# Varying a minibinder against a YchJ-like protein

The target was a YchJ-like middle NTF2-like domain-containing protein from *Psychromonas*.

Target sequence: MTNTVATICPCKSGQDYQHCCDVFHSKQQKPASCAQLMRSRYSAFILQLGDYLLNTYHPDFRGELTIEQLSEKSLNWCNLQIIDTESLPETGFVEFKAWYFNKGQLSCHHERSNFVKDHDQWLYCDGTFYPEEKSGKIARNDPCPCASGKKFKKCCALNNKN

Starting binder sequence: NKKKEKKKFEKFIKALDKAFEKFLKALEKEFGKISDDPAILWHLEMEAIHAYGRLRYSLVRELRKLYDQ

Computed backbone of the complex, before any changes:
Amino acid sequence: MTNTVATICPCKSGQDYQHCCDVFHSKQQKPASCAQLMRSRYSAFILQLGDYLLNTYHPDFRGELTIEQLSEKSLNWCNLQIIDTESLPETGFVEFKAWYFNKGQLSCHHERSNFVKDHDQWLYCDGTFYPEEKSGKIARNDPCPCASGKKFKKCCALNNKN
Amino acid sequence: NKKKEKKKFEKFIKALDKAFEKFLKALEKEFGKISDDPAILWHLEMEAIHAYGRLRYSLVRELRKLYDQ
Repeated sequence: MTNTVATICPCKSGQDYQHCCDVFHSKQQKPASCAQLMRSRYSAFILQLGDYLLNTYHPDFRGELTIEQLSEKSLNWCNLQIIDTESLPETGFVEFKAWYFNKGQLSCHHERSNFVKDHDQWLYCDGTFYPEEKSGKIARNDPCPCASGKKFKKCCALNNKN
Repeated sequence: NKKKEKKKFEKFIKALDKAFEKFLKALEKEFGKISDDPAILWHLEMEAIHAYGRLRYSLVRELRKLYDQ
């Protein structure tokens, strides 16, 4: 029985998991940028990889969070969009939108996350959440943010009417 | 006696971490009496984790000054 997720990496890079985030989750490589780390942590949340989440979380920020707590089910994530990012030699940030379904409705988690590079390893520190009104409205003719391949008006916009 | 003070500060941080763990458990339990909305709960927990993490980082940094000569 293969244990691979649907062959496409949950991080929405378009690559197969085995050639994308799995190289980080299996500790074959370290992320080269804070954006790459953020994508790999997003995939780790979906796959409930608490060990990876713990080991990539700055220890002074994470404190006594346990692998079990970090492995707990999160939201029903369906897509990830990086809005802005910068990786300086020792610090960086990623601003992203992570889309999820809540009670059948498409919702957005919009965050600006801070990272530091310590002993040649990028670590997540914390993040600031943007309120939904700052995330803008979804244009009806744009591709649906859920990544179905359909226009919003023919996809998730229909659920708002029910 | 810096070693004795270091042990006291490590015990202090550990006590705060344990109290925060209890806070998160209480947050989930008490929020469950109000709503079953998992997204609101998740955001509340993440906000708490980030706020405590920032505080914790600052406290650890200040405590380390006591161990530097």

All structures and binding effects described here were predicted by computation, and none was measured.

## Along the binder's second helix

The first step altered the binder by p.Ala39Gly, removing a methyl group that rested against the target's Tyr100 and Asn102. Its predicted grip was thereby loosened, and the starting design remained the incumbent, the best so far. Gly39 made a backbone hydrogen bond to Asn102 but lost the packing, and binder Asp37 lost its salt bridge to target Lys103. Glycine probably both left a gap and made the start of the helix more flexible.

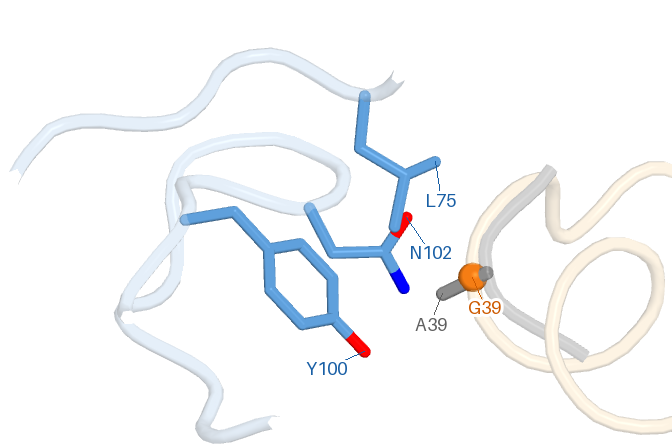
The p.Ala39Gly site with target Leu75, Tyr100 and Asn102, showing the old side chain in gray, the new residue in orange and target residues in blue. In every panel, a dashed line is a polar contact in that particular model; the text follows the consensus of the predictions, so the two can differ.

Binder Tyr57 lay against target His58 and Phe61. When p.Tyr57Phe was introduced, the verdict for predicted binding was essentially no change, and tyrosine stayed. Phe57 kept both contacts and also touched target Asp60, suggesting that the ring did the work and the hydroxyl was dispensable.

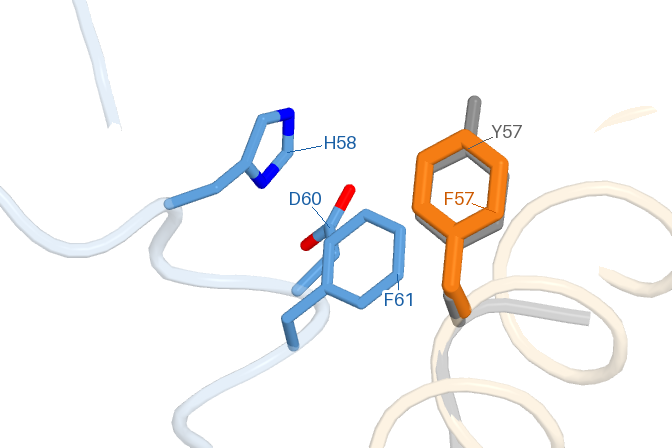
The p.Tyr57Phe site with target His58, Asp60 and Phe61.

The next step combined p.Gly53Val and p.Arg64Asn. Binder Gly53 only grazed target Asp60 and Phe61, while Arg64 formed a salt bridge with that aspartate. The variant behaved in the model as a severely compromised binder, with no reliable placement on the target. Valine may have crowded a close approach that glycine allowed, and asparagine could not replace the charge, but the two effects were not separated.

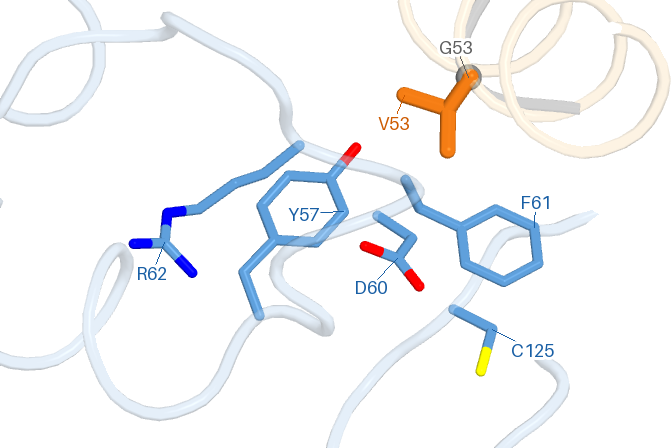
The p.Gly53Val mutation overlaid on the earlier design's pose, with target Tyr57, Asp60, Phe61, Arg62 and Cys125.

The mutations p.Met46Ala and p.Glu47Phe changed two neighbors that both leaned on target Phe129. Their effect on computed binding, judged against the incumbent, was a large reduction. No trustworthy complex emerged. Alanine may have left the target's ring uncovered, or the rigid phenylalanine may have fitted poorly where a flexible glutamate had been.

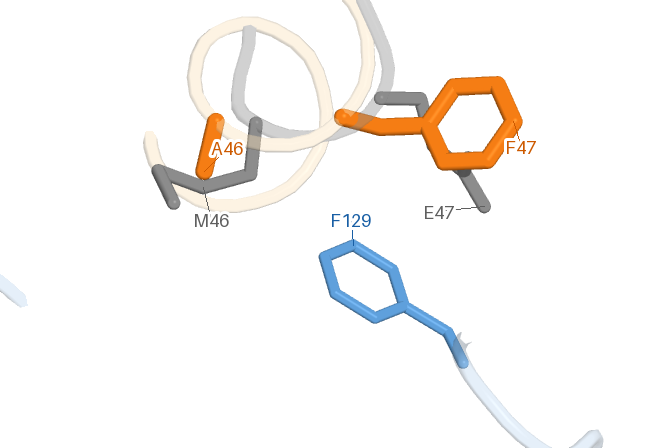
The p.Met46Ala and p.Glu47Phe mutations overlaid on the earlier design's pose, with target Phe129.

Next came p.His50Tyr with p.Arg54Lys. Binder His50 hydrogen-bonded to target Tyr124 and the Gly127 backbone and touched Phe129, while binder Arg54 paired with target Asp126. The variant was predicted to bind far less avidly than the incumbent, and its position was uncertain. Tyrosine may have been too long for the space beside the target's strand, and lysine, though still positive, lacks arginine's broad array of hydrogen-bond donors.

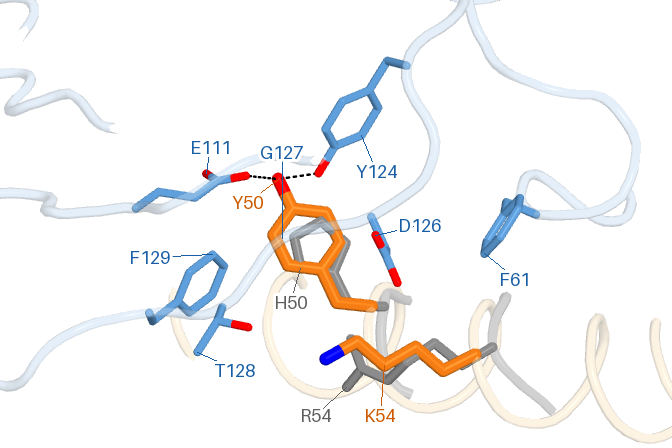
The p.His50Tyr and p.Arg54Lys sites with target residues including Tyr124, Asp126, Gly127 and Phe129.

## The first helix and the target's acidic patches

The binder was then altered by p.Glu28Arg, at a first-helix position with no lasting target contact. Its modelled grip tightened, and the variant became the incumbent. Arg28 formed a salt bridge with Glu72 in a target loop. Reversing the charge apparently turned an idle surface position into a partner for a nearby carboxylate.

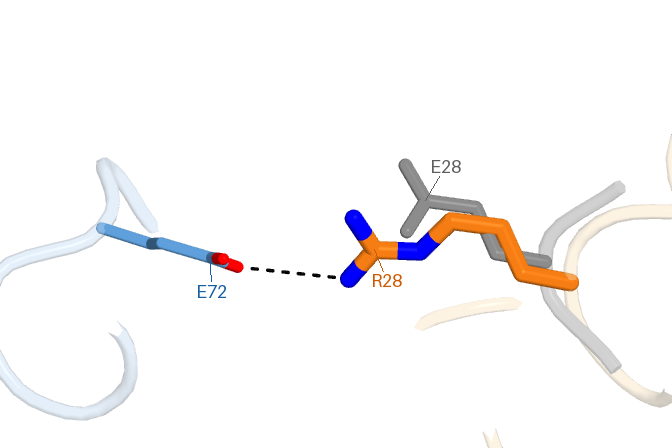
The p.Glu28Arg site with target Glu72.

Binder Glu21 had no steady partner on the target, whereas His50 engaged target Tyr124, Gly127 and Phe129. When p.Glu21Met and p.His50Asn were introduced together, the predicted verdict was improvement, and both were carried forward. Met21 lay against target Glu64. Asn50 kept the Gly127 backbone bond and the Phe129 contact but lost the bond to Tyr124, and binder His43 lost its bond to target His109. Replacing an acid near Glu64 with a nonpolar chain may have outweighed those losses, or the smaller asparagine may have fitted better; neither mutation was tested alone.

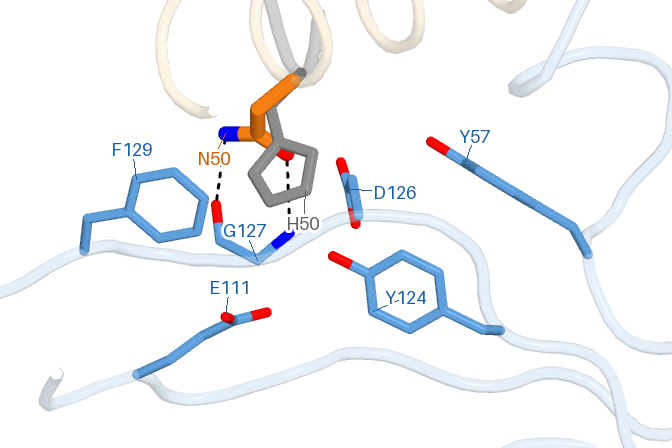
The p.His50Asn site with target residues including Tyr124, Asp126, Gly127 and Phe129.

The following step joined p.Asp17Asn to p.Arg54Tyr. Binder Asp17 touched target Glu64 despite their like charges, and Arg54 held both target Asp126 and the Gly127 backbone. This variant behaved as a much poorer binder in the prediction, which gave no dependable bound arrangement. Tyrosine could not reproduce the salt bridge to Asp126, although the change at position 17 could also have contributed.

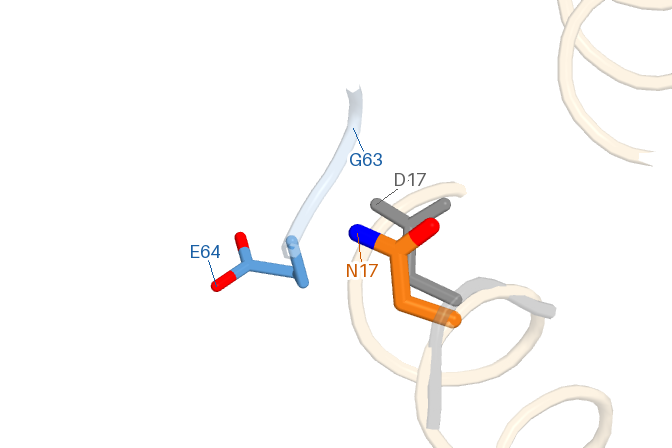
The p.Asp17Asn mutation overlaid on the earlier design's pose, with target Gly63 and Glu64.

The single mutation p.Asp17Arg put a positive charge where the aspartate had faced target Glu64. Its effect on predicted binding, relative to the incumbent, was a large reduction. Yet Arg17 formed a salt bridge with Glu64, and binder Arg56 gained one with target Asp60, so the contacts did not explain the result. One possibility is that Asp17 helped stabilize the lysine-rich binder itself. An attractive new charge pair was evidently no guarantee of a better design.

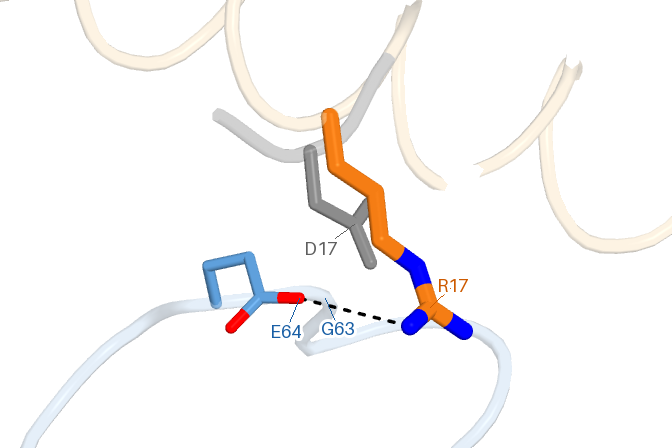
The p.Asp17Arg site with target Gly63 and Glu64.

## The binder's tail and the center of the interface

The mutations p.Lys65Arg and p.Gln69Asn changed two residues at the binder's C-terminal end, neither in steady contact with the target. The variant was expected to bind about as well as the incumbent and was not kept. The new side chains also found no partner, as might be anticipated for conservative exchanges away from the interface.

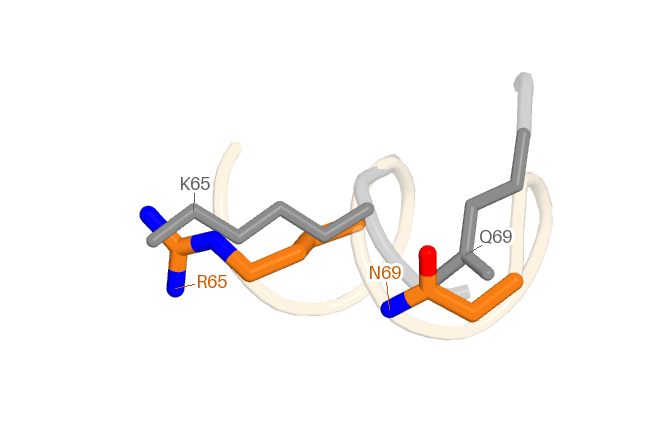
The p.Lys65Arg and p.Gln69Asn sites, with no target residue near enough to draw.

The binder was next altered by p.Ile49Val and p.Arg54Tyr. Ile49 had rested on target Leu65, and Arg54 had bonded to target Asp126 and Gly127. The predicted grip was greatly loosened, leaving no credible docking. Both variants containing Tyr54 had now fared badly, which pointed to a need for the arginine without isolating it. Shortening Ile49 may also have cost hydrophobic contact.

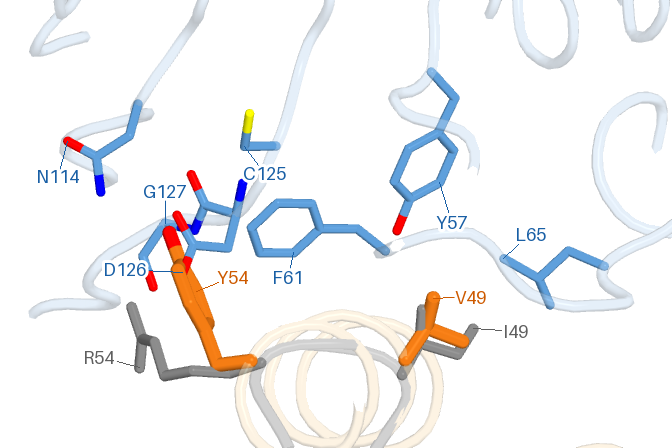
The p.Ile49Val and p.Arg54Tyr mutations overlaid on the earlier design's pose, with target residues including Leu65, Asp126 and Gly127.

Binder Met46 and Glu47 still lay against target Phe129. When p.Met46Tyr and p.Glu47Lys were introduced, the computed verdict was no appreciable change, and the incumbent stood. Both new residues kept the Phe129 contact. Tyr46 also touched target His109 and Glu111 and hydrogen-bonded to Glu111 and Tyr124. Long side chains thus seemed acceptable here, while the added hydrogen bonds may only have repaid the cost of removing water from polar groups.

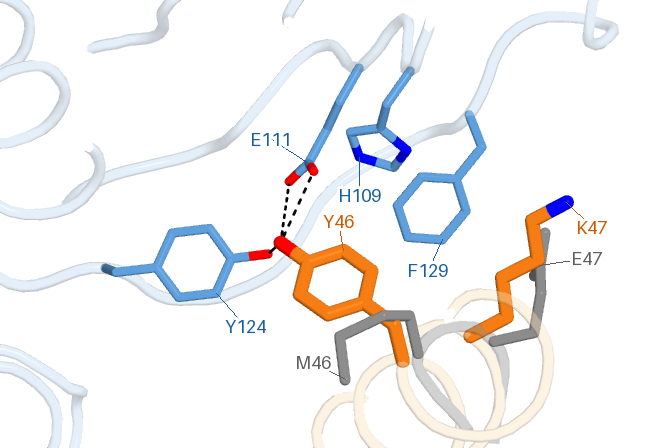
The p.Met46Tyr and p.Glu47Lys sites with target His109, Glu111, Tyr124 and Phe129.

In the next step, p.Asp17His replaced the aspartate beside target Glu64, and p.Arg64Val replaced the arginine paired with target Asp60. The variant behaved as a badly compromised binder in the model and could not be placed with confidence. Valine could not form the salt bridge, but every other variant changed at either position had also fallen far behind, so either mutation might have been responsible.

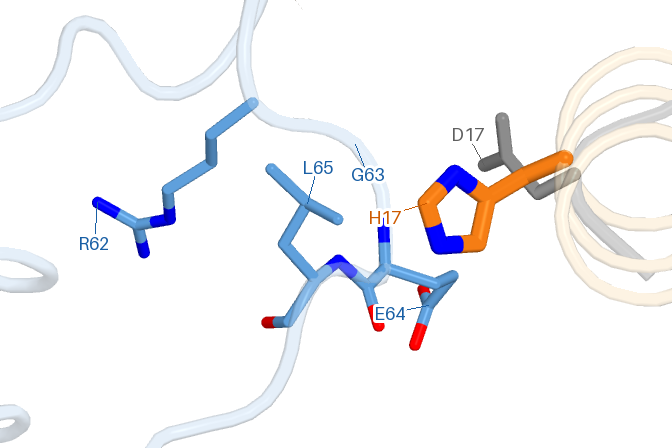
The p.Asp17His mutation overlaid on the earlier design's pose, with target Arg62, Gly63, Glu64 and Leu65.

On its own, p.Gln69Asn shortened the binder's terminal residue, which had no regular contact with the target. Its predicted effect, judged against the incumbent, was neutral, and it was not retained. Asn69 likewise stayed unengaged, so the length of this amide side chain probably mattered little.

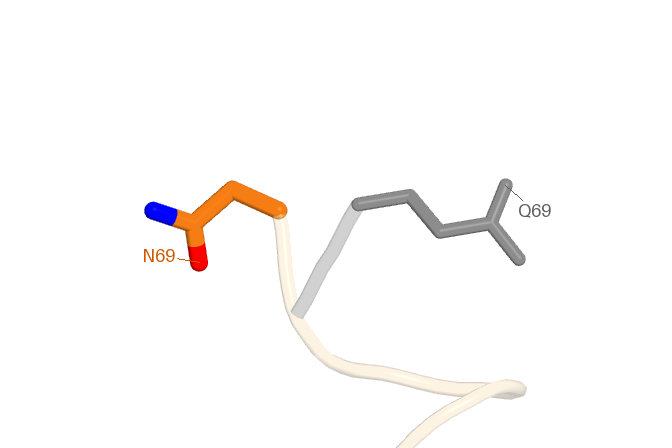
The p.Gln69Asn site, with no target residue near enough to draw.

The pair p.Asn50Thr and p.Arg56His changed two residues that hydrogen-bonded to the target's backbone, Asn50 at Gly127 and Arg56 at Asp60. They also touched target Phe129 and Gly63, respectively. The variant was predicted to bind far less avidly than the incumbent, and no convincing complex was found. Backbone groups have little freedom to move toward a partner, so threonine or histidine may have lacked the necessary reach or angle.

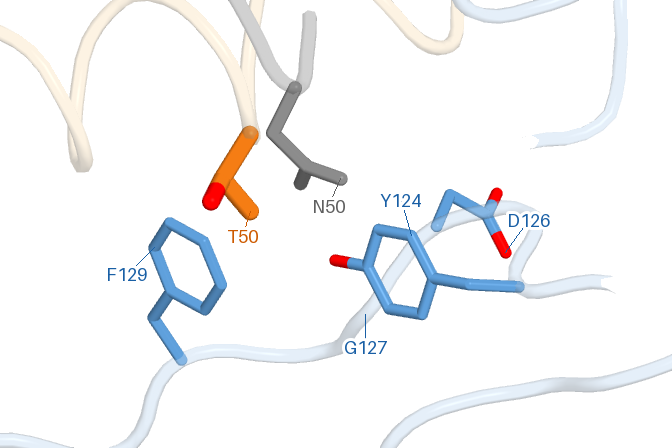
The p.Asn50Thr mutation overlaid on the earlier design's pose, with target Tyr124, Asp126, Gly127 and Phe129.

## The rim and the surface around target Phe129

The binder was altered by p.Leu63Lys and p.Lys65Arg, at second-helix positions without steady target contacts. Its predicted grip was thereby tightened, and this variant became the incumbent. Neither new residue engaged the target, although binder Val60 now rested on target Asp60. Since p.Lys65Arg had appeared in a neutral variant, Lys63 or the combination was the likelier cause. The contacts offered little explanation beyond a possible small shift of the helix.

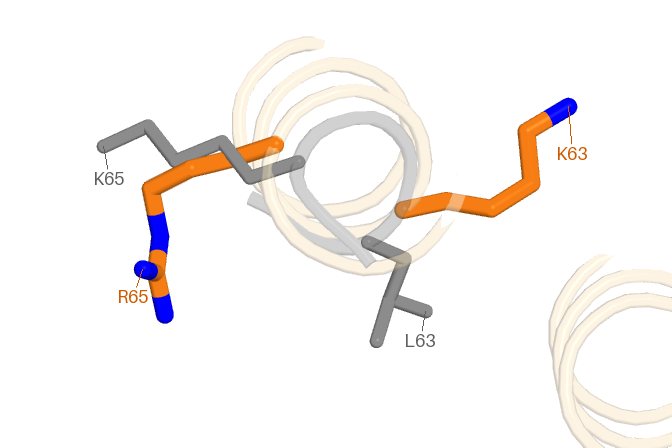
The p.Leu63Lys and p.Lys65Arg sites, with no target residue near enough to draw.

When p.Met46Trp was introduced in place of the methionine touching target Phe129, the verdict for modelled binding was no real change, and methionine stayed. Trp46 kept that contact and reached target Phe45, Tyr57 and Leu70. Binder Asn50 gained a hydrogen bond to target Tyr124 but lost touch with Phe129. As with tyrosine, there seemed to be room for a ring but no net reward for it.

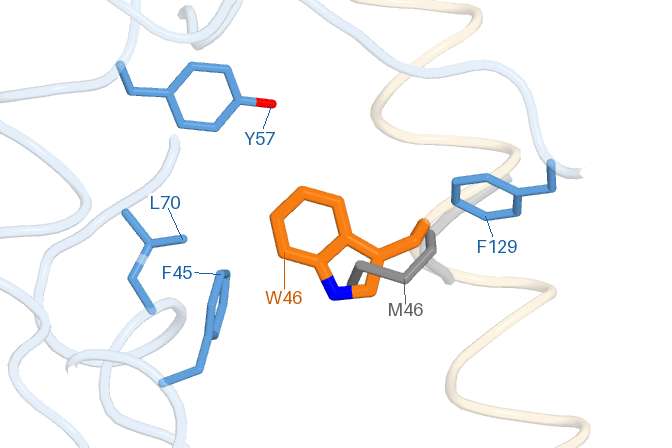
The p.Met46Trp site with target Phe45, Tyr57, Leu70 and Phe129.

Another step combined p.Arg28Lys and p.Pro38Lys. Binder Arg28 had paired with target Glu72, while Pro38 had only brushed target Leu75 and Asn102. The variant was expected to bind about as well as the incumbent and was not adopted. Lys28 preserved the salt bridge and Lys38 merely skimmed Leu75, suggesting that either positive side chain could serve at position 28.

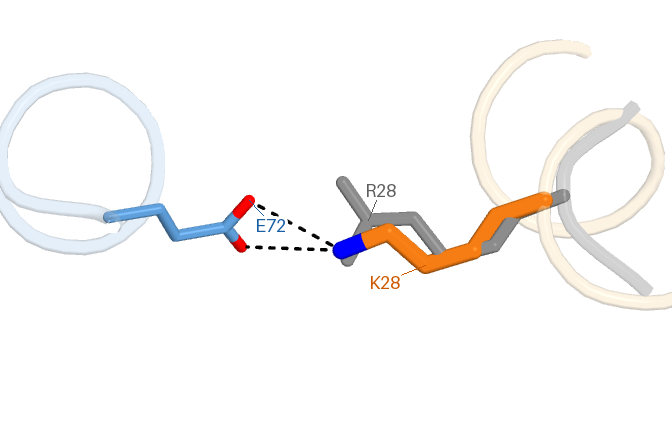
The p.Arg28Lys site with target Glu72.

## The interface as a whole

The best design carried p.Glu21Met, p.Glu28Arg, p.His50Asn, p.Leu63Lys and p.Lys65Arg. It was predicted to bind far better than the starting design, with a confidently modelled interface.

Final binder sequence: NKKKEKKKFEKFIKALDKAFMKFLKALRKEFGKISDDPAILWHLEMEAINAYGRLRYSLVREKRRLYDQ

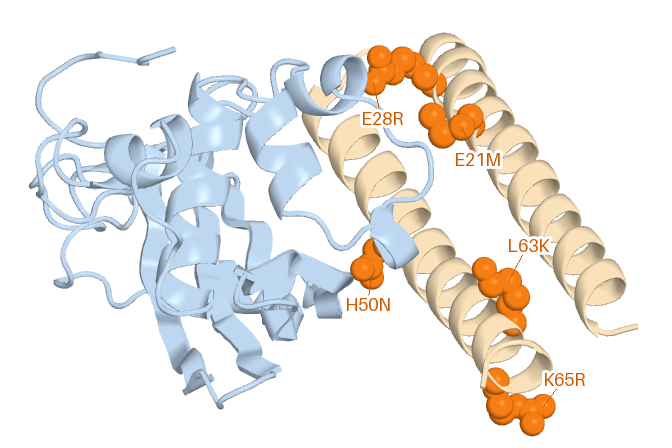
The whole final complex, with the target in pale blue, the binder in pale orange and side chains that differ from the start as orange spheres.

The predictions favored a binder that met the target's acidic residues with positive charges: Arg54 at Asp126, Arg64 at Asp60, and arginine or lysine in position 28 at Glu72. They also favored keeping hydrogen bonds to the target's backbone, from a compact Asn50 to Gly127 and from a long Arg56 to Pro59 and Asp60. Met21, lying on target Glu64 and Leu65, and the basic residues at binder positions 63 and 65 were favored as parts of double mutations.

Most of the modelled packing came from the second helix. Binder Ala39 fitted against target Tyr100 and Asn102, Ile49 met target Leu65, and an aromatic ring at position 57 covered target Phe61. Long side chains at binder positions 46 and 47 suited target Phe129, though extra bulk at 46 brought no predicted gain. Binder Trp42, against target Leu75 and Trp77, and Asp36 and Asp37, beside target Lys103 and Asn102, also took part but were never varied.

The predictions argued most directly against glycine at binder position 39 and arginine at 17, where aspartate was preferred despite its acidic neighbor. On the less certain evidence of paired mutations, they also disfavored enlarging Gly53, combining alanine at 46 with phenylalanine at 47, placing tyrosine or threonine at 50, and giving up the arginines at 54, 56 and 64.